Engineer: The target is PTS sugar transporter subunit IIA from Sporolactobacillus.

Target sequence: MVTLVVATHGNLSEALIHTGKMIFGNMEHVEQVTFNPGEGLENLLAKYTALSSRFDDDGALFLVDLFGGSPYNAASRFVARQPNMDVVTGVNLPMFIEVLGKRLSGGTVEDLVKTAKSSGTEGIKSFRDIFSKQKIANSAKEDEGDALG

Starting minibinder sequence: MSAEEVDARLEKAVKELVKIVEENDNELGDRILERTRRGIEEKVEKAYGSGEISEERYRKYRQDLAYARKKLEERRNRRLFRRLFGR

Structure prediction before any mutation:
């Protein structure tokens, strides 16, 4: 089972994992890393290294908050020579819960990366975009009905 | 990966799904757990089709996955009942 490392500024990682537990219960191989004020890149690298003794042989996926932030920069250095590991940025709840499900169903790191990217973006909706598409669909049905009528 | 390793991973995944469905009755999980169930089912079908698990193991996994589906439906129906009848 691929190990997940949720590494974020502040308490976002804790909150995501708490919500994940509401759905999946206790979760093996899910690690939390908090990047706190006053810490630097070397603190994060030390945290990742300390956790790596618990990583599963199936590899690891880092889910981080911001591209180019310290959690990302440390994670990218850590995984650079690890072909069974990767880093995905922009972690959100849709991304995290779908990755948890795919991991449980036997997904590889590559599978999980694909899932993370698709679910993280597909889970973001605009009410106005949806409403506008519904209006266009309703107008098309009215025109088709008139033609048939 | 050996057939024994494939079977062991499927057994763990199916057992964990059943446990999660029984112990975590949360509306947030209904759709994601059904999707997870289908993902495990695809792995079971693939393993059986490739000869990595026996017909006996295949039937067991299908029974457990059908049970998980039934439990997911029952808990959703209980919540719908409560909303309609105020219980």
């Amino acid at each position: 089972m691929v190990t997940l490392v949720v590494a974020t500024h502040g308490n976002l990682s804790e909150a995501l994992i708490h919500t994940g537990k509401m759905i999946f219960g206790n979760m093996e191989h899910v690690e939390q890393v908090t990047f706190n004020p006053g810490e630097g890149l070397e603190n994060l690298l030390a945290k990742y290294t300390a956790l790596s003794s618990r990583f599963d042989d199936d590899g690891a996926l880092f889910l981080v908050d911001l591209f180019g932030g310290s959690p990302y920069n440390a994670a990218s250095r850590f995984v650079a020579r690890q072909p069974n590991m990767d880093v995905v940025t922009g972690v959100n709840l849709p991304m995290f819960i779908e990755v948890l499900g795919k991991r449980l169903s036997g997904g590889t790191v590559e599978d999980l990366v694909k899932t993370a990217k698709s679910s993280g973006t597909e889970g973001i909706k605009s009410f106005r975009d949806i409403f506008s598409k519904q209006k266009i669909a309703n107008s098309a049905k009215e025109d088709e009905g008139d033609a048939l009528g | 990966m050996s057939a024994e390793e494939v079977d062991a991973r499927l057994e763990k995944a199916v057992k964990e799904l059943v446990k999660i469905v029984e112990e975590n009755d949360n509306e947030l999980g209904d759709r994601i757990l059904e999707r997870t169930r289908r993902g495990i089912e695809e792995k079971v079908e693939k393993a059986y089709g490739s000869g990595e698990i026996s017909e006996e193991r295949y039937r067991k996994y299908r029974q457990d996955l059908a049970y998980a589906r039934k439990k997911l439906e029952e808990r959703r129906n209980r919540r719908l009942f409560r909303r309609l009848f105020g219980r």

Analyst: All the structures and binding outcomes here are computed predictions, and none comes from an assay.

Engineer: What do N24→T and I32→V do to the binder?

Analyst: They are predicted to leave binding about the same, so the parent sequence stands. In the binder's loop, N24 only grazes target residues K21 to G25, whereas threonine hydrogen-bonds to the backbone of target I23. On helix 2, the smaller valine keeps isoleucine's contacts with target F24, I97 and E98.

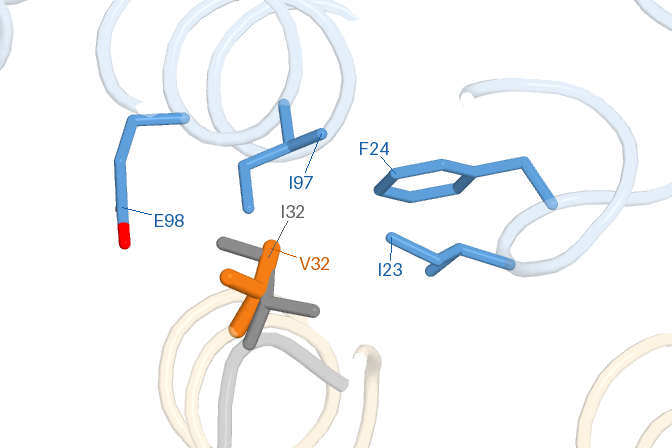
Binder I32→V near target I23, F24, I97 and E98, with the old side chain gray, the new one orange and target residues blue. Throughout, dashed lines are the polar contacts of just the one model drawn; the text follows the consensus of the predictions, so the two can differ.

Engineer: What about G29→I with G39→A, both in helix 2?

Analyst: This mutant is predicted to bind far more weakly. Glycine 29 hardly reaches target I23, but isoleucine presses against target I23 and F24. Position 39 stays marginal to target S105. Binder L28 loses target I23, and binder T36 and K43 trade packing for backbone hydrogen bonds. Added bulk may shift the helix, though neither mutation is isolated.

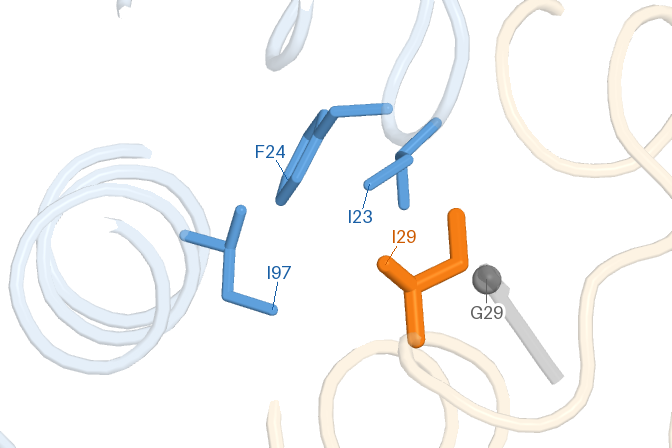
Binder G29→I beside target I23, F24 and I97.

Engineer: And I20→V, G29→A and K43→Y together?

Analyst: They are predicted to impair binding severely. In the parent sequence, I20 on helix 1 rests on target F24, G29 lies by target I23, and K43 meets target G106. The mutant cannot be placed reliably on the target, so there are no new contacts to explain the loss.

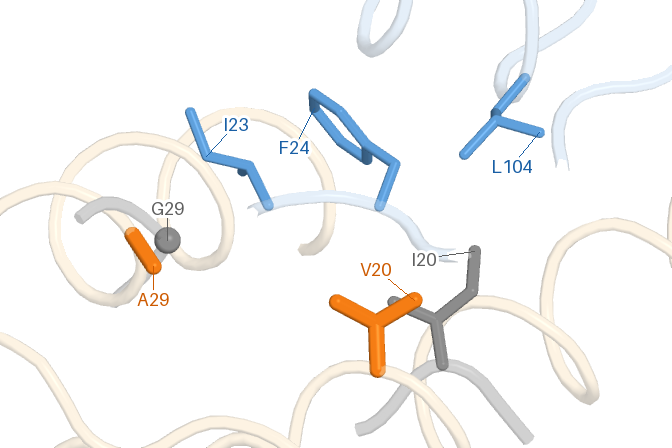
Binder I20→V and G29→A with target I23, F24 and L104.

Engineer: How does A13→V, L33→A and I40→L fare?

Analyst: It is predicted to destabilize the complex greatly. Originally, A13 on helix 1 skims target L104, while L33 and I40 on helix 2 touch target F24 and S105. No dependable arrangement emerges for the mutant. Alanine may leave too little side chain against the target's aromatic ring, but the other mutations could also be responsible.

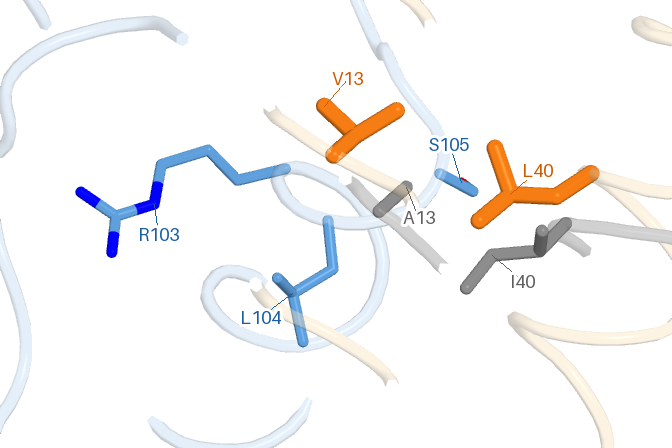
Binder A13→V and I40→L near target R103, L104 and S105.

Engineer: Suppose we combine N24→T, I32→V and L33→K.

Analyst: That is predicted to improve binding, and all three enter the parent sequence. The first two were neutral as a pair, which points to L33→K, at least in their company. Lysine touches target F24 as leucine did, plausibly using its hydrocarbon stem while its charge stays in water. V32 keeps its contacts, and T24 hydrogen-bonds to the backbone of target F24.

Nearby, binder I20 gains target G25, binder E23 bonds to the backbone of target N26, and binder N26 takes over target I23 from binder L28. Binder E16 is also no longer close to the like-charged target E28.

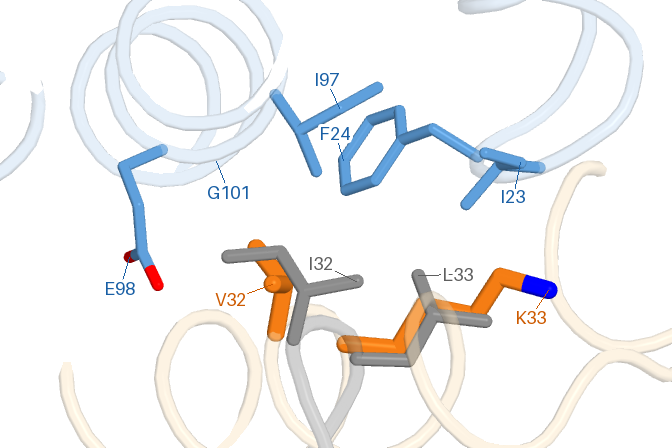
Binder I32→V and L33→K with target I23, F24, I97, E98 and G101.

Engineer: What happens with E16→Q, I20→D and R35→L?

Analyst: The mutant is predicted to bind much more weakly, and its placement is uncertain. Beforehand, binder E16 touches target L104, I20 covers target F24 and G25, and R35 forms a salt bridge with target E98. Leucine cannot make that bridge, and aspartate would bring a charge to a nonpolar contact. Either could be costly.

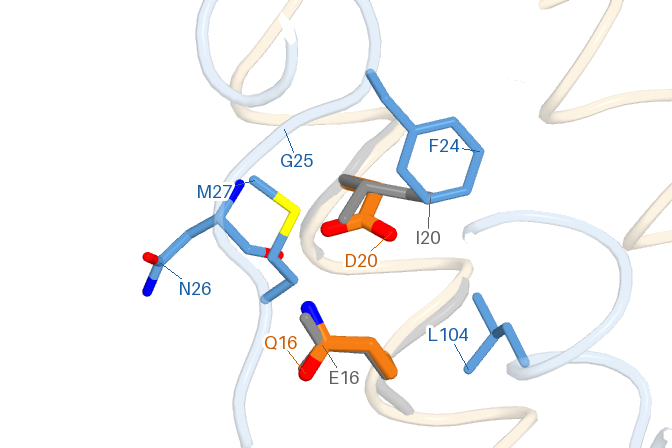
Binder I20→D and E16→Q, laid onto the parent sequence's pose, with target F24, G25, N26, M27 and L104.

Engineer: What about R9→K and E16→D, on helix 1?

Analyst: Predicted binding is essentially unchanged, and neither is kept. Lysine preserves arginine's salt bridge with target D58, so either positive side chain seems to serve. Aspartate still touches target L104, although it sits near the negative target E28. Binder I20 adds a contact with target N26.

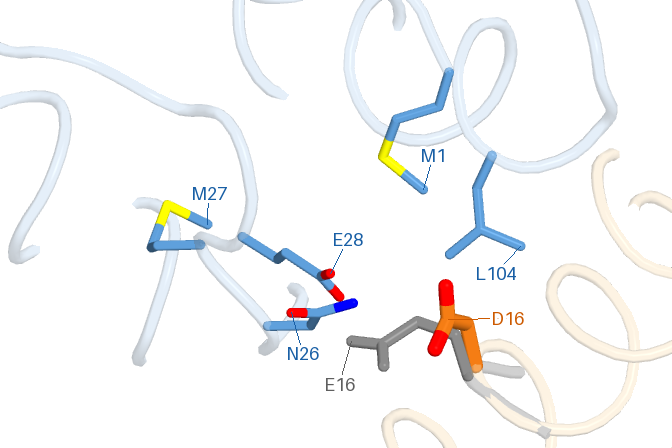
Binder E16→D among target M1, N26, M27, E28 and L104.

Engineer: And L17→Y with E23→N, on the same helix?

Analyst: The complex is predicted to be about as stable, so the parent sequence stays. Tyrosine settles against target L104, which leucine only brushed, while asparagine drops glutamate's hydrogen bond to the backbone of target N26. Binder T24 swaps its bond to target F24 for packing, and binder I20 loses target G25. Gains and losses may cancel.

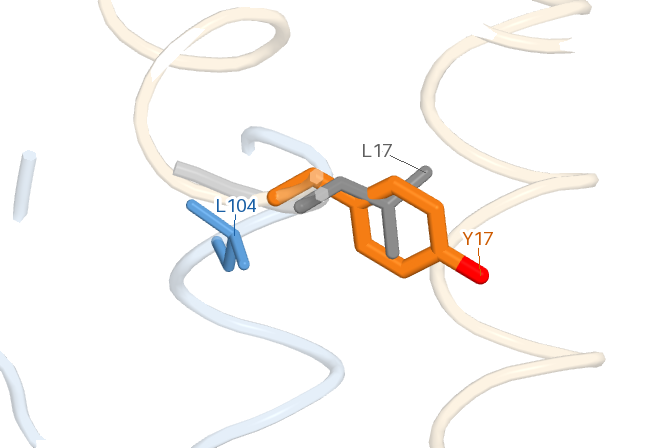
Binder L17→Y beside target L104.

Engineer: How about E16→K and V32→F?

Analyst: These are predicted to impair binding sharply. Lysine keeps target L104 and adds a hydrogen bond to the backbone of target N26. Phenylalanine retains target I97 and E98 but loses valine's contact with target F24. Binder E23 and T24 also lose their backbone bonds to the target. The ring may be too large for a site that accepts valine and isoleucine, though the charge reversal could contribute.

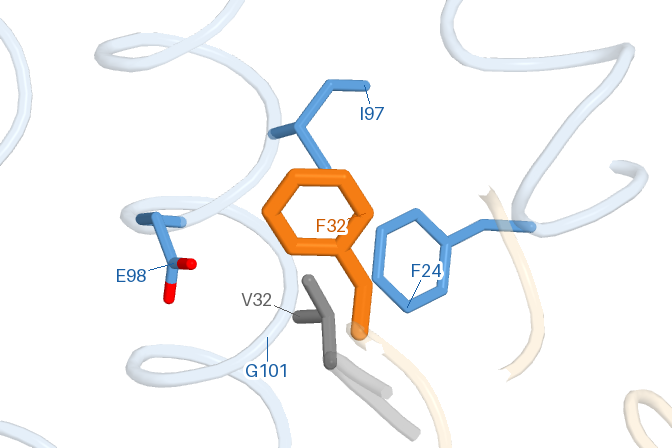
Binder V32→F facing target F24, I97, E98 and G101.

Engineer: What do E16→Q and E23→D give?

Analyst: No real change in binding is predicted, and we leave both behind. Glutamine touches target L104 just as glutamate does, and the shorter aspartate loses the bond to target N26. That bond looks dispensable. The result also suggests that I20→D or R35→L accounts for the earlier loss involving E16→Q.

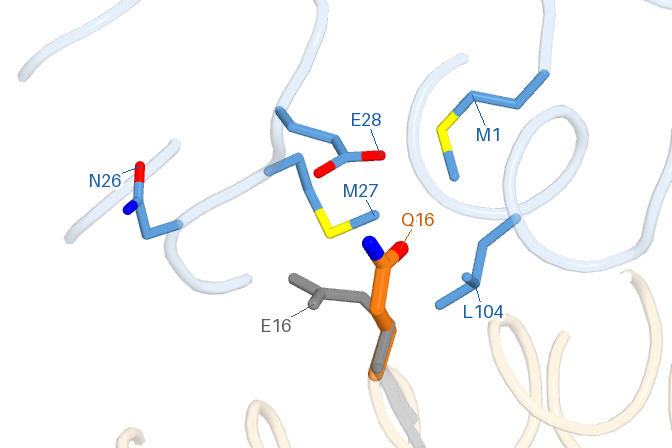
Binder E16→Q with target M1, N26, M27, E28 and L104.

Engineer: Consider K12→R, E23→D and N26→H.

Analyst: This mutant is predicted to bind about as tightly as the parent sequence, which remains. On helix 1, position 12 moves its salt bridge from target E28 to target D56, exchanging one acidic partner for another. D23 again has no lasting contact, and histidine in the loop touches target I23 as asparagine did.

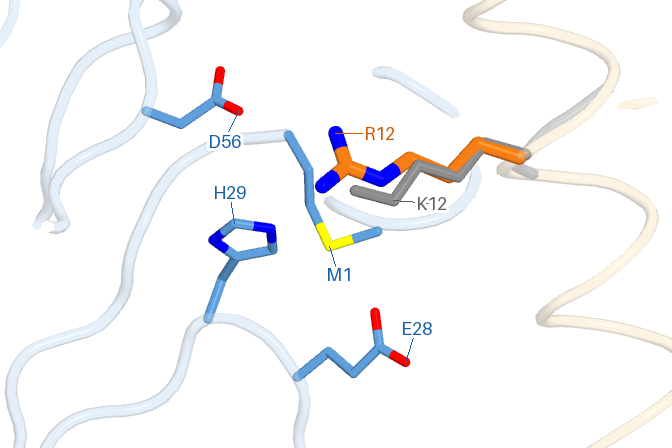
Binder K12→R near target M1, E28, H29 and D56.

Engineer: What follows from R9→Y, I20→H and E23→R?

Analyst: They are predicted to destabilize the complex substantially. Tyrosine gives up the salt bridge with target D58 for backbone bonds to target L104 and G106. Histidine keeps target F24 and G25 and bonds to the backbone of target N26, which position 23 releases. The new hydrogen bonds may be poor compensation for losing a charge pair and placing a polar ring against target F24.

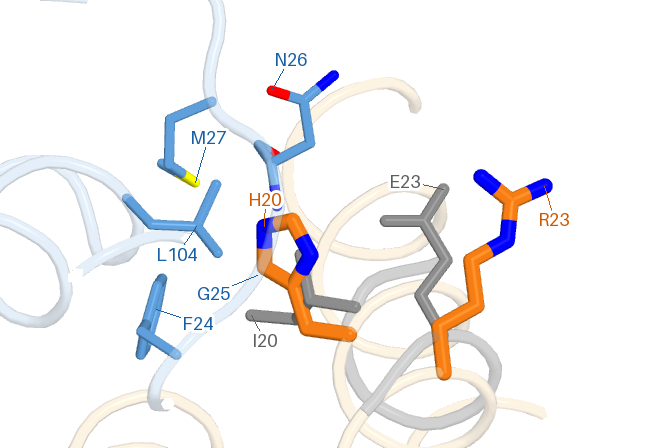
Binder I20→H and E23→R with target F24, G25, N26, M27 and L104.

Engineer: In the binder's loop, what about T24→L and N26→F?

Analyst: The pair is predicted to weaken binding greatly. Leucine touches target G25 but loses threonine's hydrogen bond to the backbone of target F24. Phenylalanine simply keeps the contact with target I23, and binder E23 loses its bond to target N26. Polar residues may suit this loop better, since other mutants shed those bonds with little effect.

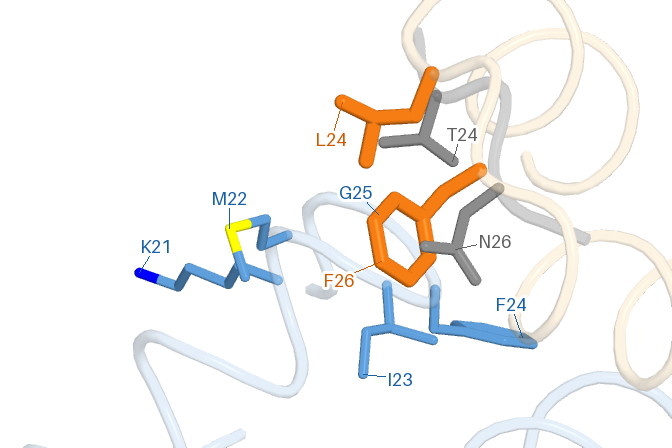
Binder T24→L and N26→F along target K21, M22, I23, F24 and G25.

Engineer: And L28→F with K43→R, on helix 2?

Analyst: This mutant is predicted to bind more tightly and becomes the parent sequence. Leucine scarcely meets target I23, whereas phenylalanine reaches target P94 and I97, a nonpolar surface suited to a ring. Arginine keeps lysine's contacts with target S105 and G106 and adds a hydrogen bond to the backbone of target S105. Binder E16 is again near target E28. Either mutation, or both, could supply the gain.

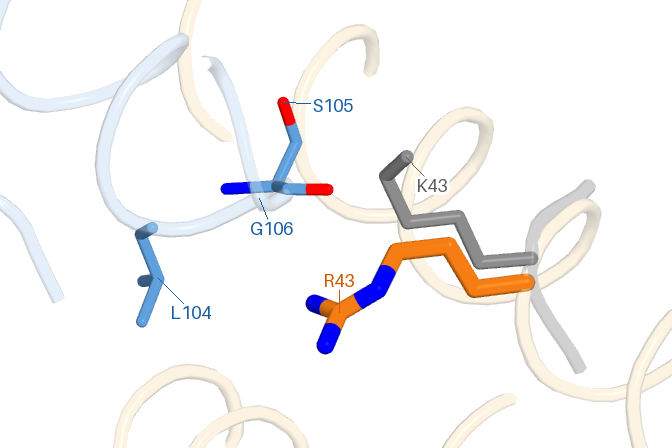
Binder K43→R beside target L104, S105 and G106.

Engineer: What is the effect of R9→H, G29→I and T36→N?

Analyst: They are predicted to impair binding heavily, leaving no trustworthy model of the complex. In the parent sequence, R9 pairs with target D58 and G29 lies by target I23 and F24. T36 nestles against target G101, L104 and S105, bonding to the backbone of G101. Enlarging binder position 29 again accompanies a large loss, which suggests crowding without proving it.

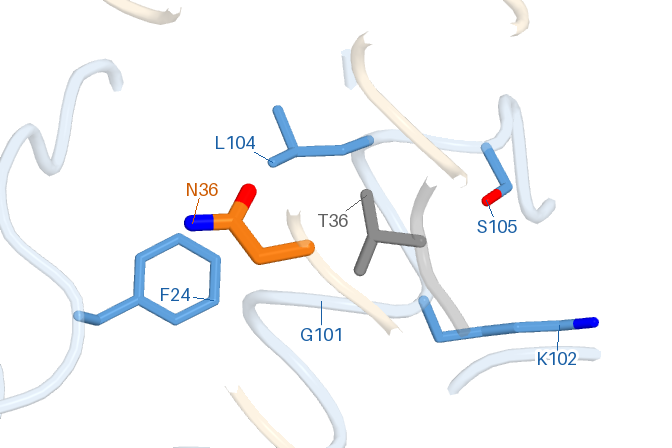
Binder T36→N among target F24, G101, K102, L104 and S105.

Engineer: How do K19→A and R43→N compare?

Analyst: Predicted binding holds about level, and neither is adopted. K19 on helix 1 only skirts target N26, so alanine has little to lose. Asparagine keeps the hydrogen bond to the backbone of target S105 without arginine's packing, and binder K33 gains a bond to the backbone of target F24. Position 43 apparently need not be positive.

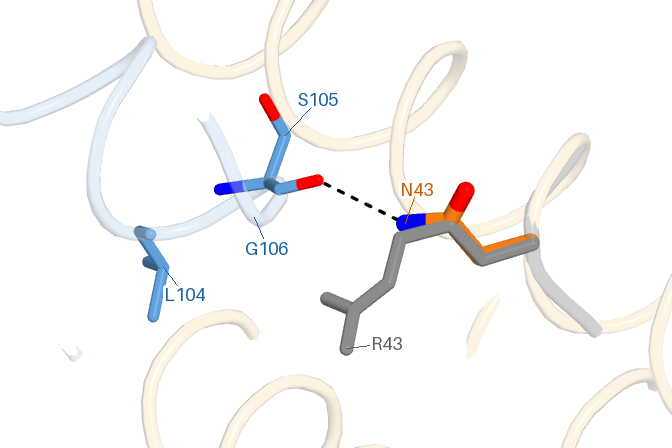
Binder R43→N with target L104, S105 and G106.

Engineer: What about K19→Y and I20→W?

Analyst: They are predicted to destabilize the complex, so the parent sequence is retained. Tyrosine finds no consistent partner. Tryptophan keeps target F24, leaves target G25, spreads onto target L100, G101 and L104, and bonds to the backbone of target N26. Meanwhile binder T24 loses its bond to target F24, F28 loses target P94, and V32 loses target E98. The large ring may gain its contacts by displacing its neighbors.

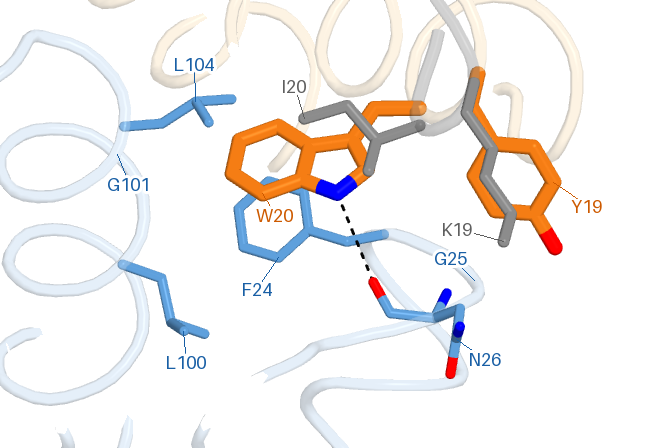
Binder I20→W and K19→Y near target F24, G25, N26, L100, G101 and L104.

Engineer: Which design is best overall?

Analyst: The one carrying N24→T, L28→F, I32→V, L33→K and K43→R. It is predicted to bind far more tightly than the starting design, with a confidently modelled interface.

Final sequence: MSAEEVDARLEKAVKELVKIVEETDNEFGDRVKERTRRGIEERVEKAYGSGEISEERYRKYRQDLAYARKKLEERRNRRLFRRLFGR

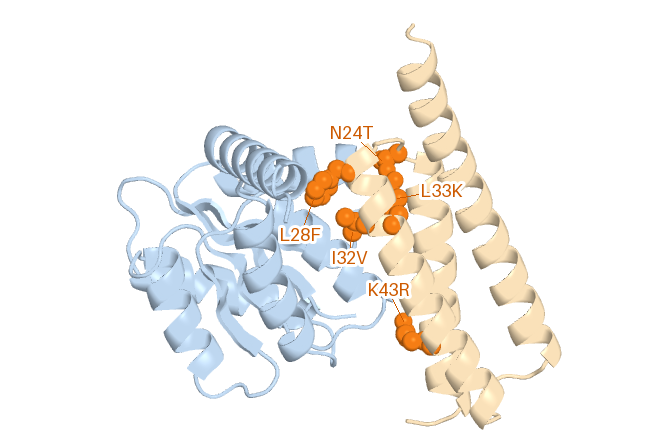
The whole final complex, with the target pale blue, the binder pale orange and side chains that differ from the start as orange spheres.

Engineer: So what does this target want from a binder?

Analyst: The predictions favor a snug cover for target F24 and the helix running from target P94 to S105. On the binder, that means isoleucine at 20, valine or isoleucine at 32, lysine at 33 and glycine at 29. Phenylalanine at 28 reaches target P94 and I97, while T36 and I40 line the same helix further along.

Polar side chains at binder positions 24 and 43 can bond to the target's backbone. Positive ones at 9, 12 and 35 meet target D58, E28 or D56, and E98, respectively. Binder positions 16, 19 and 23 tolerate some substitution.

The predictions argue against enlarging binder position 29, putting rings at 20 or 32, making 20 polar, making the loop hydrophobic, or removing the charges at 9 and 35. Each of these comes with other mutations, so they are inferences from combinations. Extra contacts appear to help only when the surrounding fit survives.